# Recognition of a Clostridioides difficile amidase by a minibinder

The target was an N-acetylmuramoyl-L-alanine amidase from Clostridioides difficile, a type of enzyme that cleaves cell-wall peptidoglycan.

Target sequence, possibly one domain of the protein: CEIANRQNVDLEVQIQFNSNKTTLNPMGTETIYKTNNGKVYAERVNKKLSTIFKNRGAKSDARGLYWLSHTKAPAILIEVCFVDSKADTDYYIRHKDIVAKLIAEGILNKTIDNKENGEGKIMYKHTIVYDGEVDKIPATVVGWGYNDGKILICDIKDYVPGQTQNLYVVGGGACEKIGSITKEHYTMIKGNDRFDTLYKALDFIDR

Starting sequence of the 70-residue binder: MKKKLTPEEFKALSLKDKVKYLADRIDLLFEKYKNEKPKDDLDDLLQTIIVVNGDITPIIKYNKDELKKR

Predicted starting complex, target first:
């Protein structure tokens, strides 16, 4: 706080990871602010991170967190995602190279473009991959959990690496094959048999 | 970059490299949270960023001993 107050600081940002209880389900990102000036930054950062994580919102500090209450500069607290959520940690690991970029873009209110010519073009927010007709059913069910961007559901034989923000691999067959097809990080959704895999798919989308 | 940079070393980085350094610092924080629970709010492992005139300056404060220096 002392350094921030002396330097006529535009914004102070703290970054944390949230927790609650162990879950397979996505739990999401949130950014907490106290002042109206902080709200502007919190909303921008939250919007950027919500391209990866479930959107929990930019929220006013109702509890009067000590740090937010004791700095004179505008301040925000970013809860990137939940470390005890399997889905959130898979999202983070897959995207960790750009998480800081998204935060910086929100803070600075500008686009930071690091893509090279010839790299894969992102076309989908969510891609769900299965292997064969049996596992297409639970893959389709996973797709029902999303309405926040372009979704692809495809057989693993048709999967093209590098075109999706989030990758979900459904069923034992696809999970066995995916590691030889891509080095991308992915979320595995599989049970011990076809019925258990469907149960896992419903549980993953919180149903 | 896992090595903690001095403020002058960080300031010399391009914006792209500043973002990469911050990504590495956040990942160290993530791994700490995954492997141990904080004892209380003052013992939380935090990555602090200060913005001055539109430039990002990281100040890393991981525990209450660092907060007491203020």
């Amino acid at each position: 706080c002392e350094i921030a107050n002396r330097q006529n600081v535009d914004l102070e940002v703290q970054i944390q990871f949230n927790s609650n209880k162990t879950t397979l389900n996505p739990m999401g990102t949130e950014t907490i602010y106290k002042t109206n000036n902080g709200k502007v930054y919190a909303e921008r950062v939250n919007k950027k991170l919500s391209t990866i994580f479930k959107n929990r919102g930019a929220k006013s500090d109702a509890r009067g967190l000590y740090w937010l209450s004791h700095t004179k500069a505008p301040a925000i607290l970013i809860e990137v995602c939940f470390v005890d959520s399997k889905a959130d940690t898979d999202y983070y690991i897959r995207h960790k190279d750009i998480v800081a970029k998204l935060i910086a873009e929100g803070i600075l209110n500008k686009t930071i473009d690091n893509k090279e010519n010839g790299e894969g073009k992102i076309m989908y927010k969510h891609t769900i991959v299965y292997d064969g007709e049996v596992d297409k059913i639970p893959a389709t069910v996973v797709g029902w959990g999303y309405n926040d961007g372009k979704i692809l559901i495809c057989d693993i034989k048709d999967y093209v690496p590098g075109q999706t923000q989030n990758l979900y691999v459904v069923g034992g067959g696809a999970c066995e094959k995916i590691g030889s097809i891509t080095k991308e990080h992915y979320t595995m959704i599989k049970g011990n048999d076809r019925f258990d895999t469907l149960y896992k798919a419903l549980d993953f989308i919180d149903r | 970059m896992k090595k903690k940079l001095t403020p002058e070393e960080f300031k010399a980085l391009s914006l792209k490299d500043k973002v990469k350094y911050l990504a590495d610092r956040i990942d160290l924080l993530f791994e700490k949270y995954k492997n141990e629970k904080p004892k209380d709010d003052l013992d939380d492992l935090l990555q602090t960023i200060i913005v001055v005139n539109g430039d990002i300056t990281p100040i890393i404060k991981y525990n209450k001993d660092e907060l007491k220096k203020r």

The site combined a β-strand, running from Asp10 to Gln16 of the target, with an adjoining, largely hydrophobic surface that included Phe17, Val83, Tyr92, Ala100 and Leu108. The binder's first strand paired with the target strand, while its second helix lay across the hydrophobic surface.

All structures were computed, and every judgment of binding came from a predicted interface score rather than a measurement. Each round made substitutions in the working design, the best binder up to that point. Residues named as contacts belong to the target.

1. Loop aspartate 44 was changed to histidine, and first-strand isoleucine 49 to methionine. The aspartate had hydrogen-bonded to Gln16, and the isoleucine had paired with the backbone of Val13. Predicted affinity was essentially unchanged, and the starting design stayed. Binder Met49 kept the pairing and added packing against Val13 and Ile15, while binder His44 only grazed Gln16, so a gain may have offset a loss.

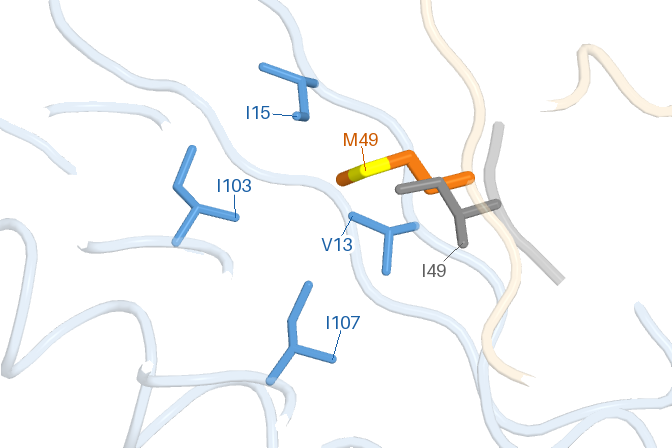
Isoleucine 49 to methionine beside target Val13, Ile15, Ile103 and Ile107, with the old side chain gray, the new one orange and target residues blue. In every panel, a dashed line is a polar contact in that particular model; the discussion ignores those that don't recur across predictions.

2. The substitutions were lysine 16 to asparagine in the second helix, isoleucine 49 to leucine, and proline 58 to arginine in the second strand. Only the isoleucine had held a steady contact, its backbone bond to Val13. Predicted affinity rose, and all three were carried forward. Binder Asn16 hydrogen-bonded to the backbone of Asp113, Leu49 added packing against Val13 and Ile15, and Arg58 formed a salt bridge with Glu2. Binder Lys69 also reached Tyr66. Better coverage of the strand and new peripheral contacts could both have contributed.

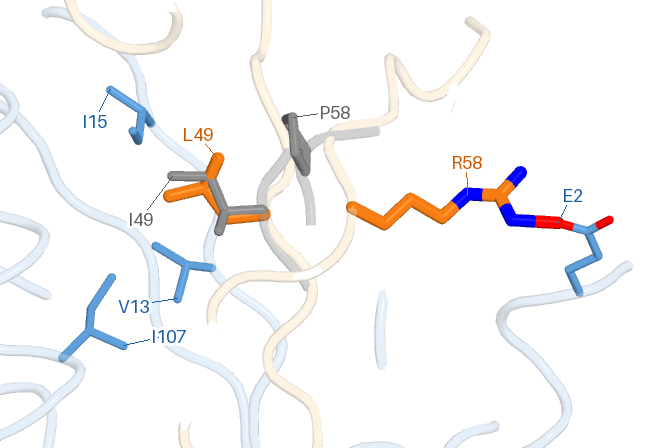
Isoleucine 49 to leucine and proline 58 to arginine, with target Glu2, Val13, Ile15 and Ile107.

3. Asparagine 53 was changed to aspartate, and arginine 70 to lysine. These loop residues had supplied a backbone hydrogen bond to Asp10 and packing against Tyr66, respectively. The variant was comparable by the score and was not kept. The bond survived, as might be expected of a main-chain interaction, and binder Lys70 met His70. Binder Lys37 gained a salt bridge with Asp84, perhaps balanced by packing lost elsewhere.

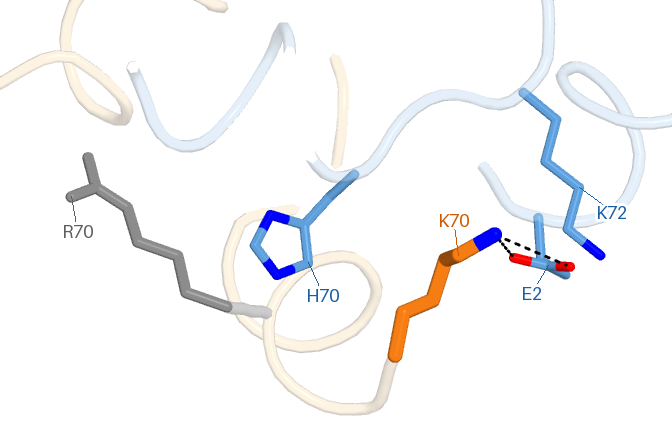
Arginine 70 to lysine, with the binders superimposed, near target Glu2, His70 and Lys72.

4. In the second helix, alanine 23 was changed to glutamate and phenylalanine 30 to tryptophan. The alanine had brushed Lys96 and Ala100, while the phenylalanine had nestled among Phe17, Thr89, Tyr92 and Ile93. The calculation strongly disfavored the pair. No reliable pose emerged. The larger ring may have overfilled its pocket, or the glutamate may have placed a charge where there was little room.

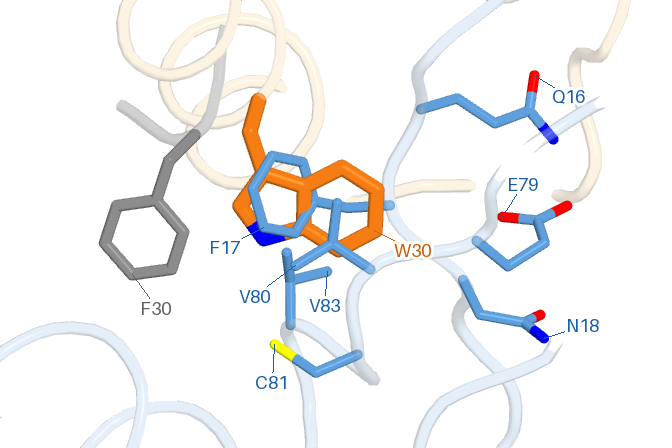
Phenylalanine 30 to tryptophan, laid onto the earlier pose, among target residues including Phe17 and Val83.

5. This round combined lysine 20 to threonine, tyrosine 33 to arginine and glycine 54 to aspartate. On the helix, the lysine had lacked a steady partner and the tyrosine had covered Gln16, Phe17 and Val83. The loop glycine's backbone had bonded to Asp10. Predicted affinity fell sharply, and the binder could not be placed with confidence. Loss of aromatic packing was one plausible cause, and a new carboxylate near target Asp10 was another.

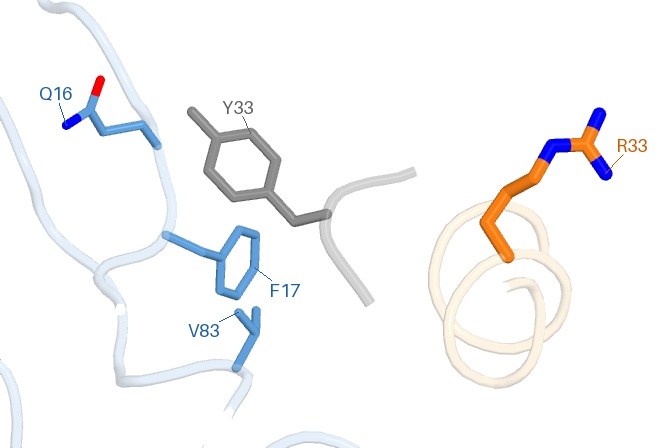
Tyrosine 33 to arginine, laid onto the earlier pose, beside target Gln16, Phe17 and Val83.

6. Near opposite ends of the first strand, glutamine 47 was changed to glutamate and valine 52 to serine. The glutamine had paired with the backbone of Ile15, and the valine had only skimmed Val9 and Asp10. The variant was superior by the score and became the working design. Binder Ser52 hydrogen-bonded to the backbone of Asn8, Thr48 gained a hydrogen bond to Gln14 and packing against Trp67, and Val51 reached Ile107. Backbone bonds from binder positions 47 and 54 were lost. Trading an underused hydrophobic group for a hydroxyl may have seated the strand better, although neither substitution was tested alone.

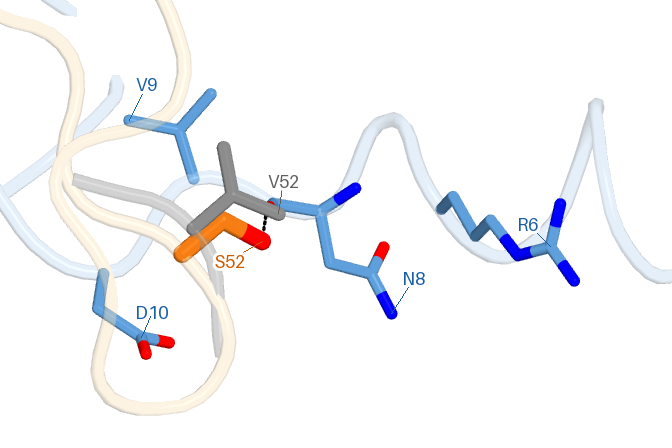
Valine 52 to serine, with target Arg6, Asn8, Val9 and Asp10.

7. Loop leucine 46, which had rested on Gln16, was changed to lysine, and leucine 49, which had paired with and packed against Val13, to isoleucine. Predicted affinity fell steeply. The binder adopted another pose, in which neither residue held a steady contact. Because isoleucine had supported strand pairing in the starting design, suspicion fell more on the charged lysine.

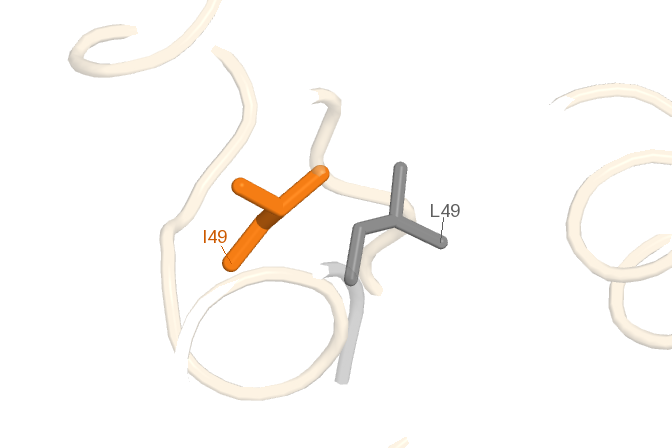
Leucine 49 to isoleucine, with the binders superimposed and no target residue near enough to draw.

8. The substitutions were isoleucine 26 to lysine, threonine 48 to isoleucine and arginine 70 to lysine. The helical isoleucine had sat among Ile15, Phe17, Tyr92 and Ala100. The threonine had touched Glu12 and Trp67 and bonded to Gln14, while the arginine had no steady partner. The result was far inferior by the score. The binder relocated, bringing its Lys26 against Trp144. Burying a charge in the original hydrophobic cluster was probably costly, and losing the threonine hydroxyl may have added to the cost.

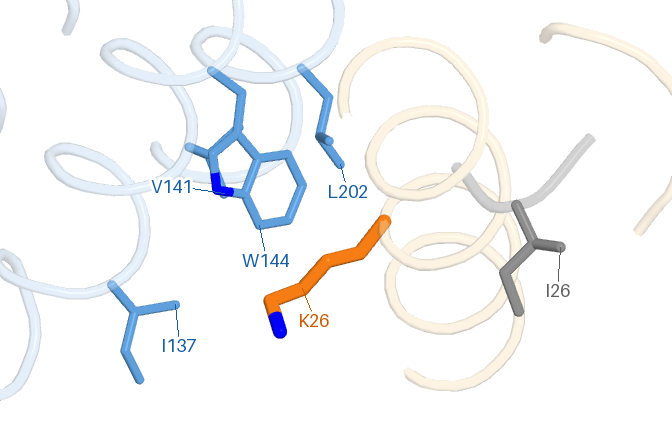
Isoleucine 26 to lysine, with the binders superimposed, near target Ile137, Val141, Trp144 and Leu202.

9. Phenylalanine 30 was changed to methionine, leucine 46 to asparagine and isoleucine 50 to lysine. They had contacted, respectively, the pocket around Phe17 and Tyr92, Gln16, and Val9 with Glu12. The calculation heavily disfavored this set. In a different pose, binder Met30 met Trp144 and the other two had no stable contacts. Weakening the nonpolar packing of helix, loop and strand together likely undermined the original arrangement.

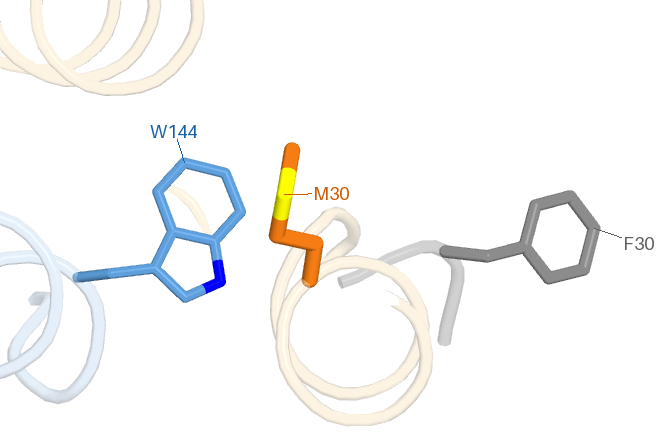
Phenylalanine 30 to methionine, with the binders superimposed, beside target Trp144.

10. This round combined leucine 46 to isoleucine, threonine 48 to valine and second-strand isoleucine 56 to leucine. The first had touched Gln16, the second Glu12, Gln14 and Trp67, and the third Ala104 and Leu108. Predicted affinity held about level, and the working design stood. Binder Ile46 moved to Gln14, Val48 kept Glu12 and Trp67 but lost the hydrogen bond, and Leu56 kept Leu108. Similar side-chain sizes probably preserved the fit, and a new hydrogen bond from binder Tyr33 to Gln16 may have compensated.

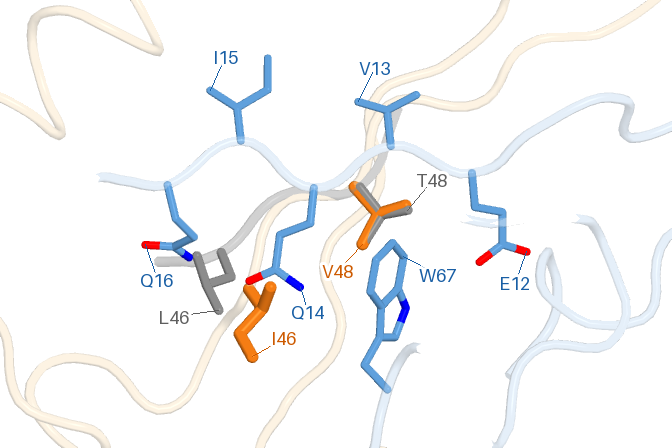
Threonine 48 to valine and leucine 46 to isoleucine, with target Glu12 through Gln16 and Trp67.

11. Isoleucine 26 was changed to valine, leucine 49 to tyrosine and tyrosine 62 to tryptophan. The isoleucine had occupied the cluster around Ile15 and Phe17, the leucine had covered Val13, and the loop tyrosine had bonded to Glu12 and leaned on Trp67. Predicted affinity fell. The binder docked differently, with its Val26 against Trp144 and Leu202. An underfilled cluster, crowding at the strand or loss of the phenolic hydroxyl could each have been responsible.

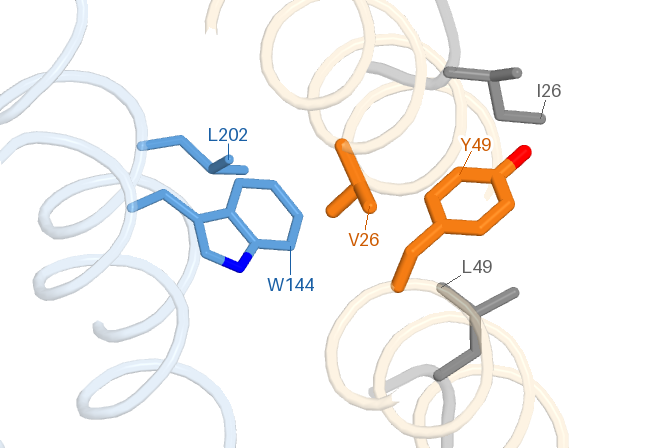
Isoleucine 26 to valine and leucine 49 to tyrosine, with the binders superimposed, near target Trp144 and Leu202.

12. Asparagine 53, whose backbone had bonded to Asp10, was changed to aspartate, and isoleucine 60, a second-strand residue without a steady target contact, to valine. By the score, the variant was greatly inferior. The pose changed, leaving binder Asp53 against Leu108. The contacts did not explain this, since the same aspartate had been tolerated in round 3, albeit in an earlier design.

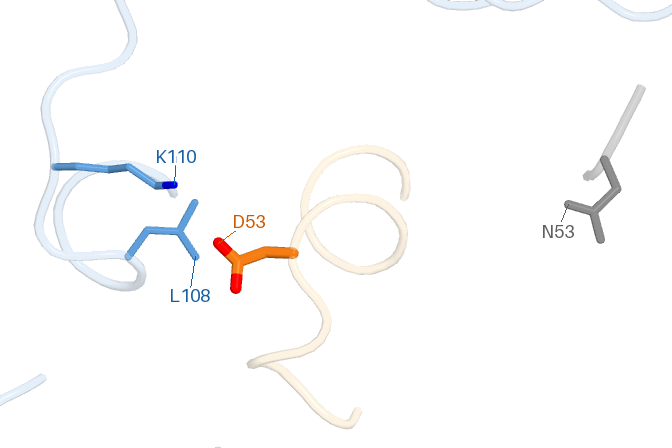
Asparagine 53 to aspartate, with the binders superimposed, near target Leu108 and Lys110.

13. On the helix, aspartate 27 was changed to glutamate and phenylalanine 30 to glutamine. The aspartate had hydrogen-bonded to Tyr92 and formed a salt bridge with Lys96, next to the phenylalanine's pocket around Phe17 and Ile93. A large fall in predicted affinity followed. In the new pose, binder Glu27 had no steady partner and Gln30 lay against Trp144. A polar amide was probably a poor replacement for the ring, and the longer acid may have misaligned the polar contacts.

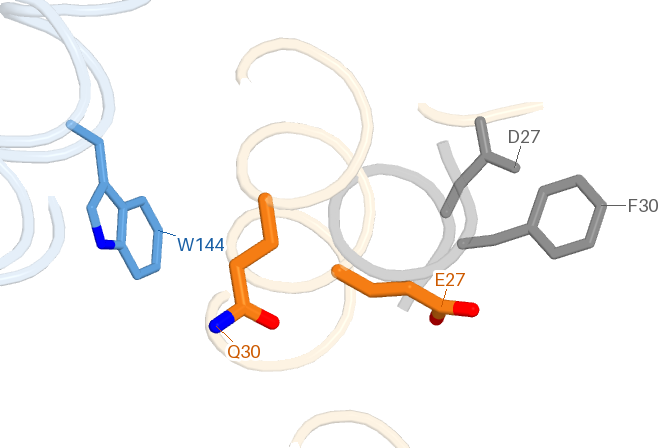
Phenylalanine 30 to glutamine and aspartate 27 to glutamate, with the binders superimposed, near target Trp144.

14. The helix received asparagine 16 to isoleucine, leucine 29 to tyrosine and lysine 34 to methionine. The leucine had packed against Phe17, whereas the asparagine had only grazed Ile112 and Asp113, and the lysine Val83 and Thr89. The calculation showed no clear preference, and the set was not retained. Binder Tyr29 added contact with Ile15, and Met34 settled on Val83 and Thr89. These positions may have been too exposed for extra packing to matter.

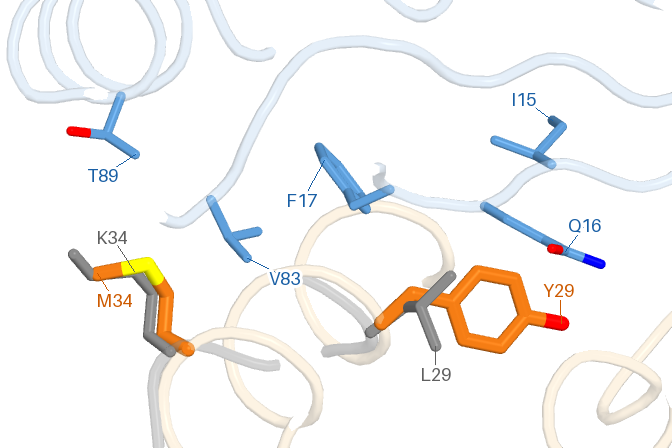
Leucine 29 to tyrosine and lysine 34 to methionine, with target Ile15, Gln16, Phe17, Val83 and Thr89.

15. In the strands, isoleucine 50 was changed to glycine, valine 51 to methionine and isoleucine 56 to leucine. The first had touched Val9 and Glu12, and the last Ala104 and Leu108. The valine had paired with the backbone of Asp10 and Leu11 and packed against Leu11 and Ile107. This combination was strongly disfavored by the calculation. The binder repositioned, with its Met51 against Ile3 and Ile15. Because binder Leu56 had been tolerated in round 10, loss of the strand-favoring β-branched residues at 50 and 51 seemed the likelier cause.

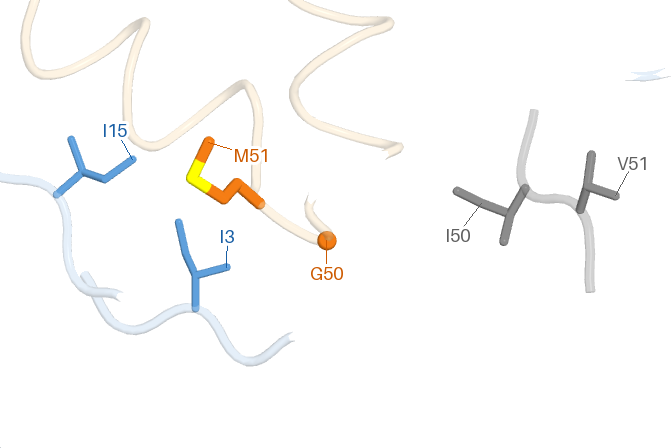
Valine 51 to methionine and isoleucine 50 to glycine, with the binders superimposed, near target Ile3 and Ile15.

16. Asparagine 16, in marginal contact with Ile112 and Asp113, was changed to leucine, and valine 51, seated against Leu11 and Ile107, to alanine. Predicted affinity fell far, and no dependable pose was found. Binder position 16 had accepted isoleucine in round 14, which pointed toward the alanine, probably too small to fill the space and less suited to a strand.

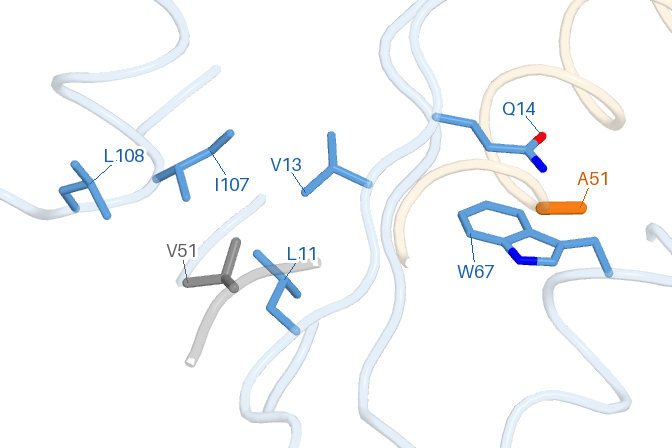
Valine 51 to alanine, laid onto the earlier pose, among target residues including Leu11, Ile107 and Leu108.

17. The helical substitutions were asparagine 16 to glutamine, leucine 22 to histidine and aspartate 27 to leucine. The asparagine had brushed Ile112 and Asp113, the leucine had brushed Ala100, and the aspartate had engaged Tyr92 and Lys96. The variant was far inferior by the score, and its placement was uncertain. Leucine could not reproduce the carboxylate's bonds, and histidine may have been too polar for its surroundings.

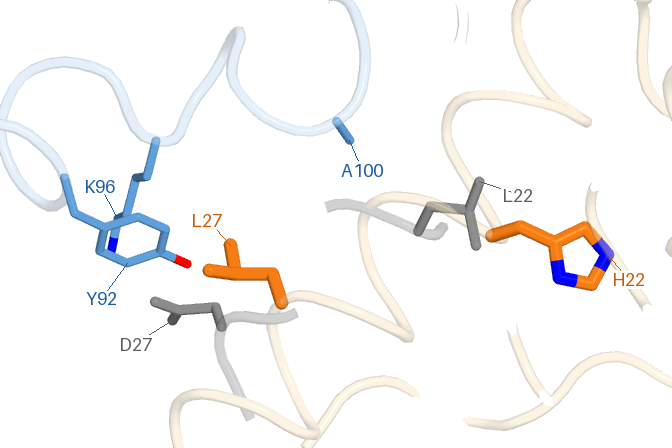
Aspartate 27 to leucine and leucine 22 to histidine, laid onto the earlier pose, with target Tyr92, Lys96 and Ala100.

18. Leucine 22, lightly touching Ala100, was changed to isoleucine, and leucine 49, the partner of Val13, to glutamate. Predicted affinity fell sharply. The pose shifted, so that binder Ile22 met Leu198, Glu49 held no steady contact, and neighboring packing against Gln14 and Gln16 disappeared. A carboxylate probably did not suit a hydrophobic spot that had accommodated isoleucine, methionine and leucine.

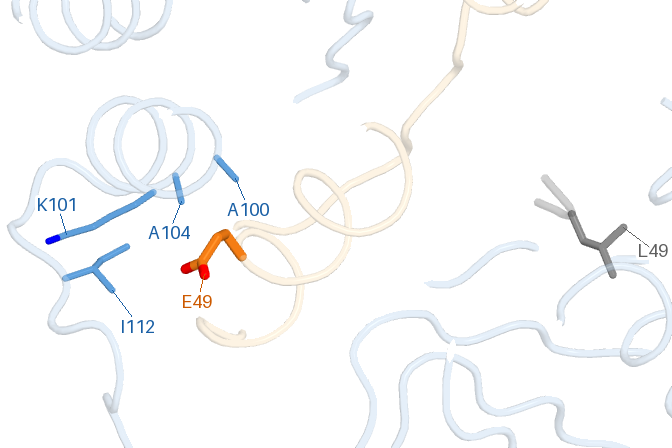
Leucine 49 to glutamate, with the binders superimposed, near target Ala100, Lys101, Ala104 and Ile112.

The best design was that of round 6, which had a confidently modelled interface and was far superior to the start by the score. It carried lysine 16 to asparagine, glutamine 47 to glutamate, isoleucine 49 to leucine, valine 52 to serine and proline 58 to arginine.

Final sequence: MKKKLTPEEFKALSLNDKVKYLADRIDLLFEKYKNEKPKDDLDDLLETLIVSNGDITRIIKYNKDELKKR

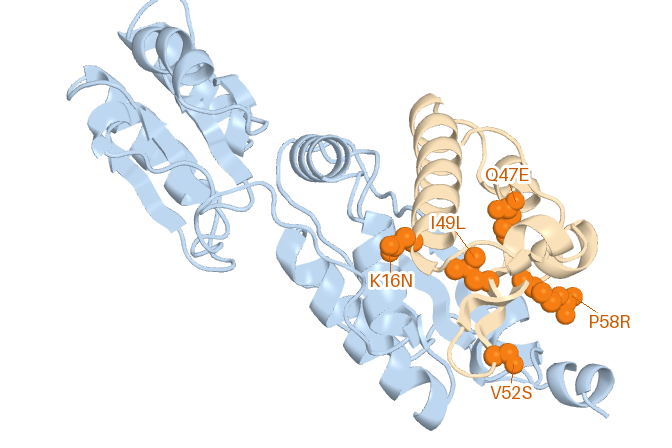
The final complex, with the target pale blue, the binder pale orange and side chains that differ from the start as orange spheres.

The predictions favored a binder that paired with the target strand and covered the hydrophobic surface beside it. Along the binder's strand, this meant an aliphatic residue such as Leu49 over target Val13, followed by β-branched Ile50 and Val51, the latter against target Leu11 and Ile107. A small hydrogen-bonding residue at binder position 52 was favored together with Glu47. Binder Asn16 and Arg58 arrived in a favored set, but their polar contacts did not persist in the final model.

On the binder's helix, the predictions favored aliphatic Ile26 and aromatic Phe30 and Tyr33 around target Phe17, with the short acid Asp27 facing target Tyr92 and Lys96. Extra packing at binder positions 29 and 34 brought no clear predicted gain. The calculation disfavored variants that put charge into the binder's packing positions 26, 33, 46, 49 or 50, replaced its Asp27 or Phe30, or resized its Val51, although each of those substitutions was made alongside others.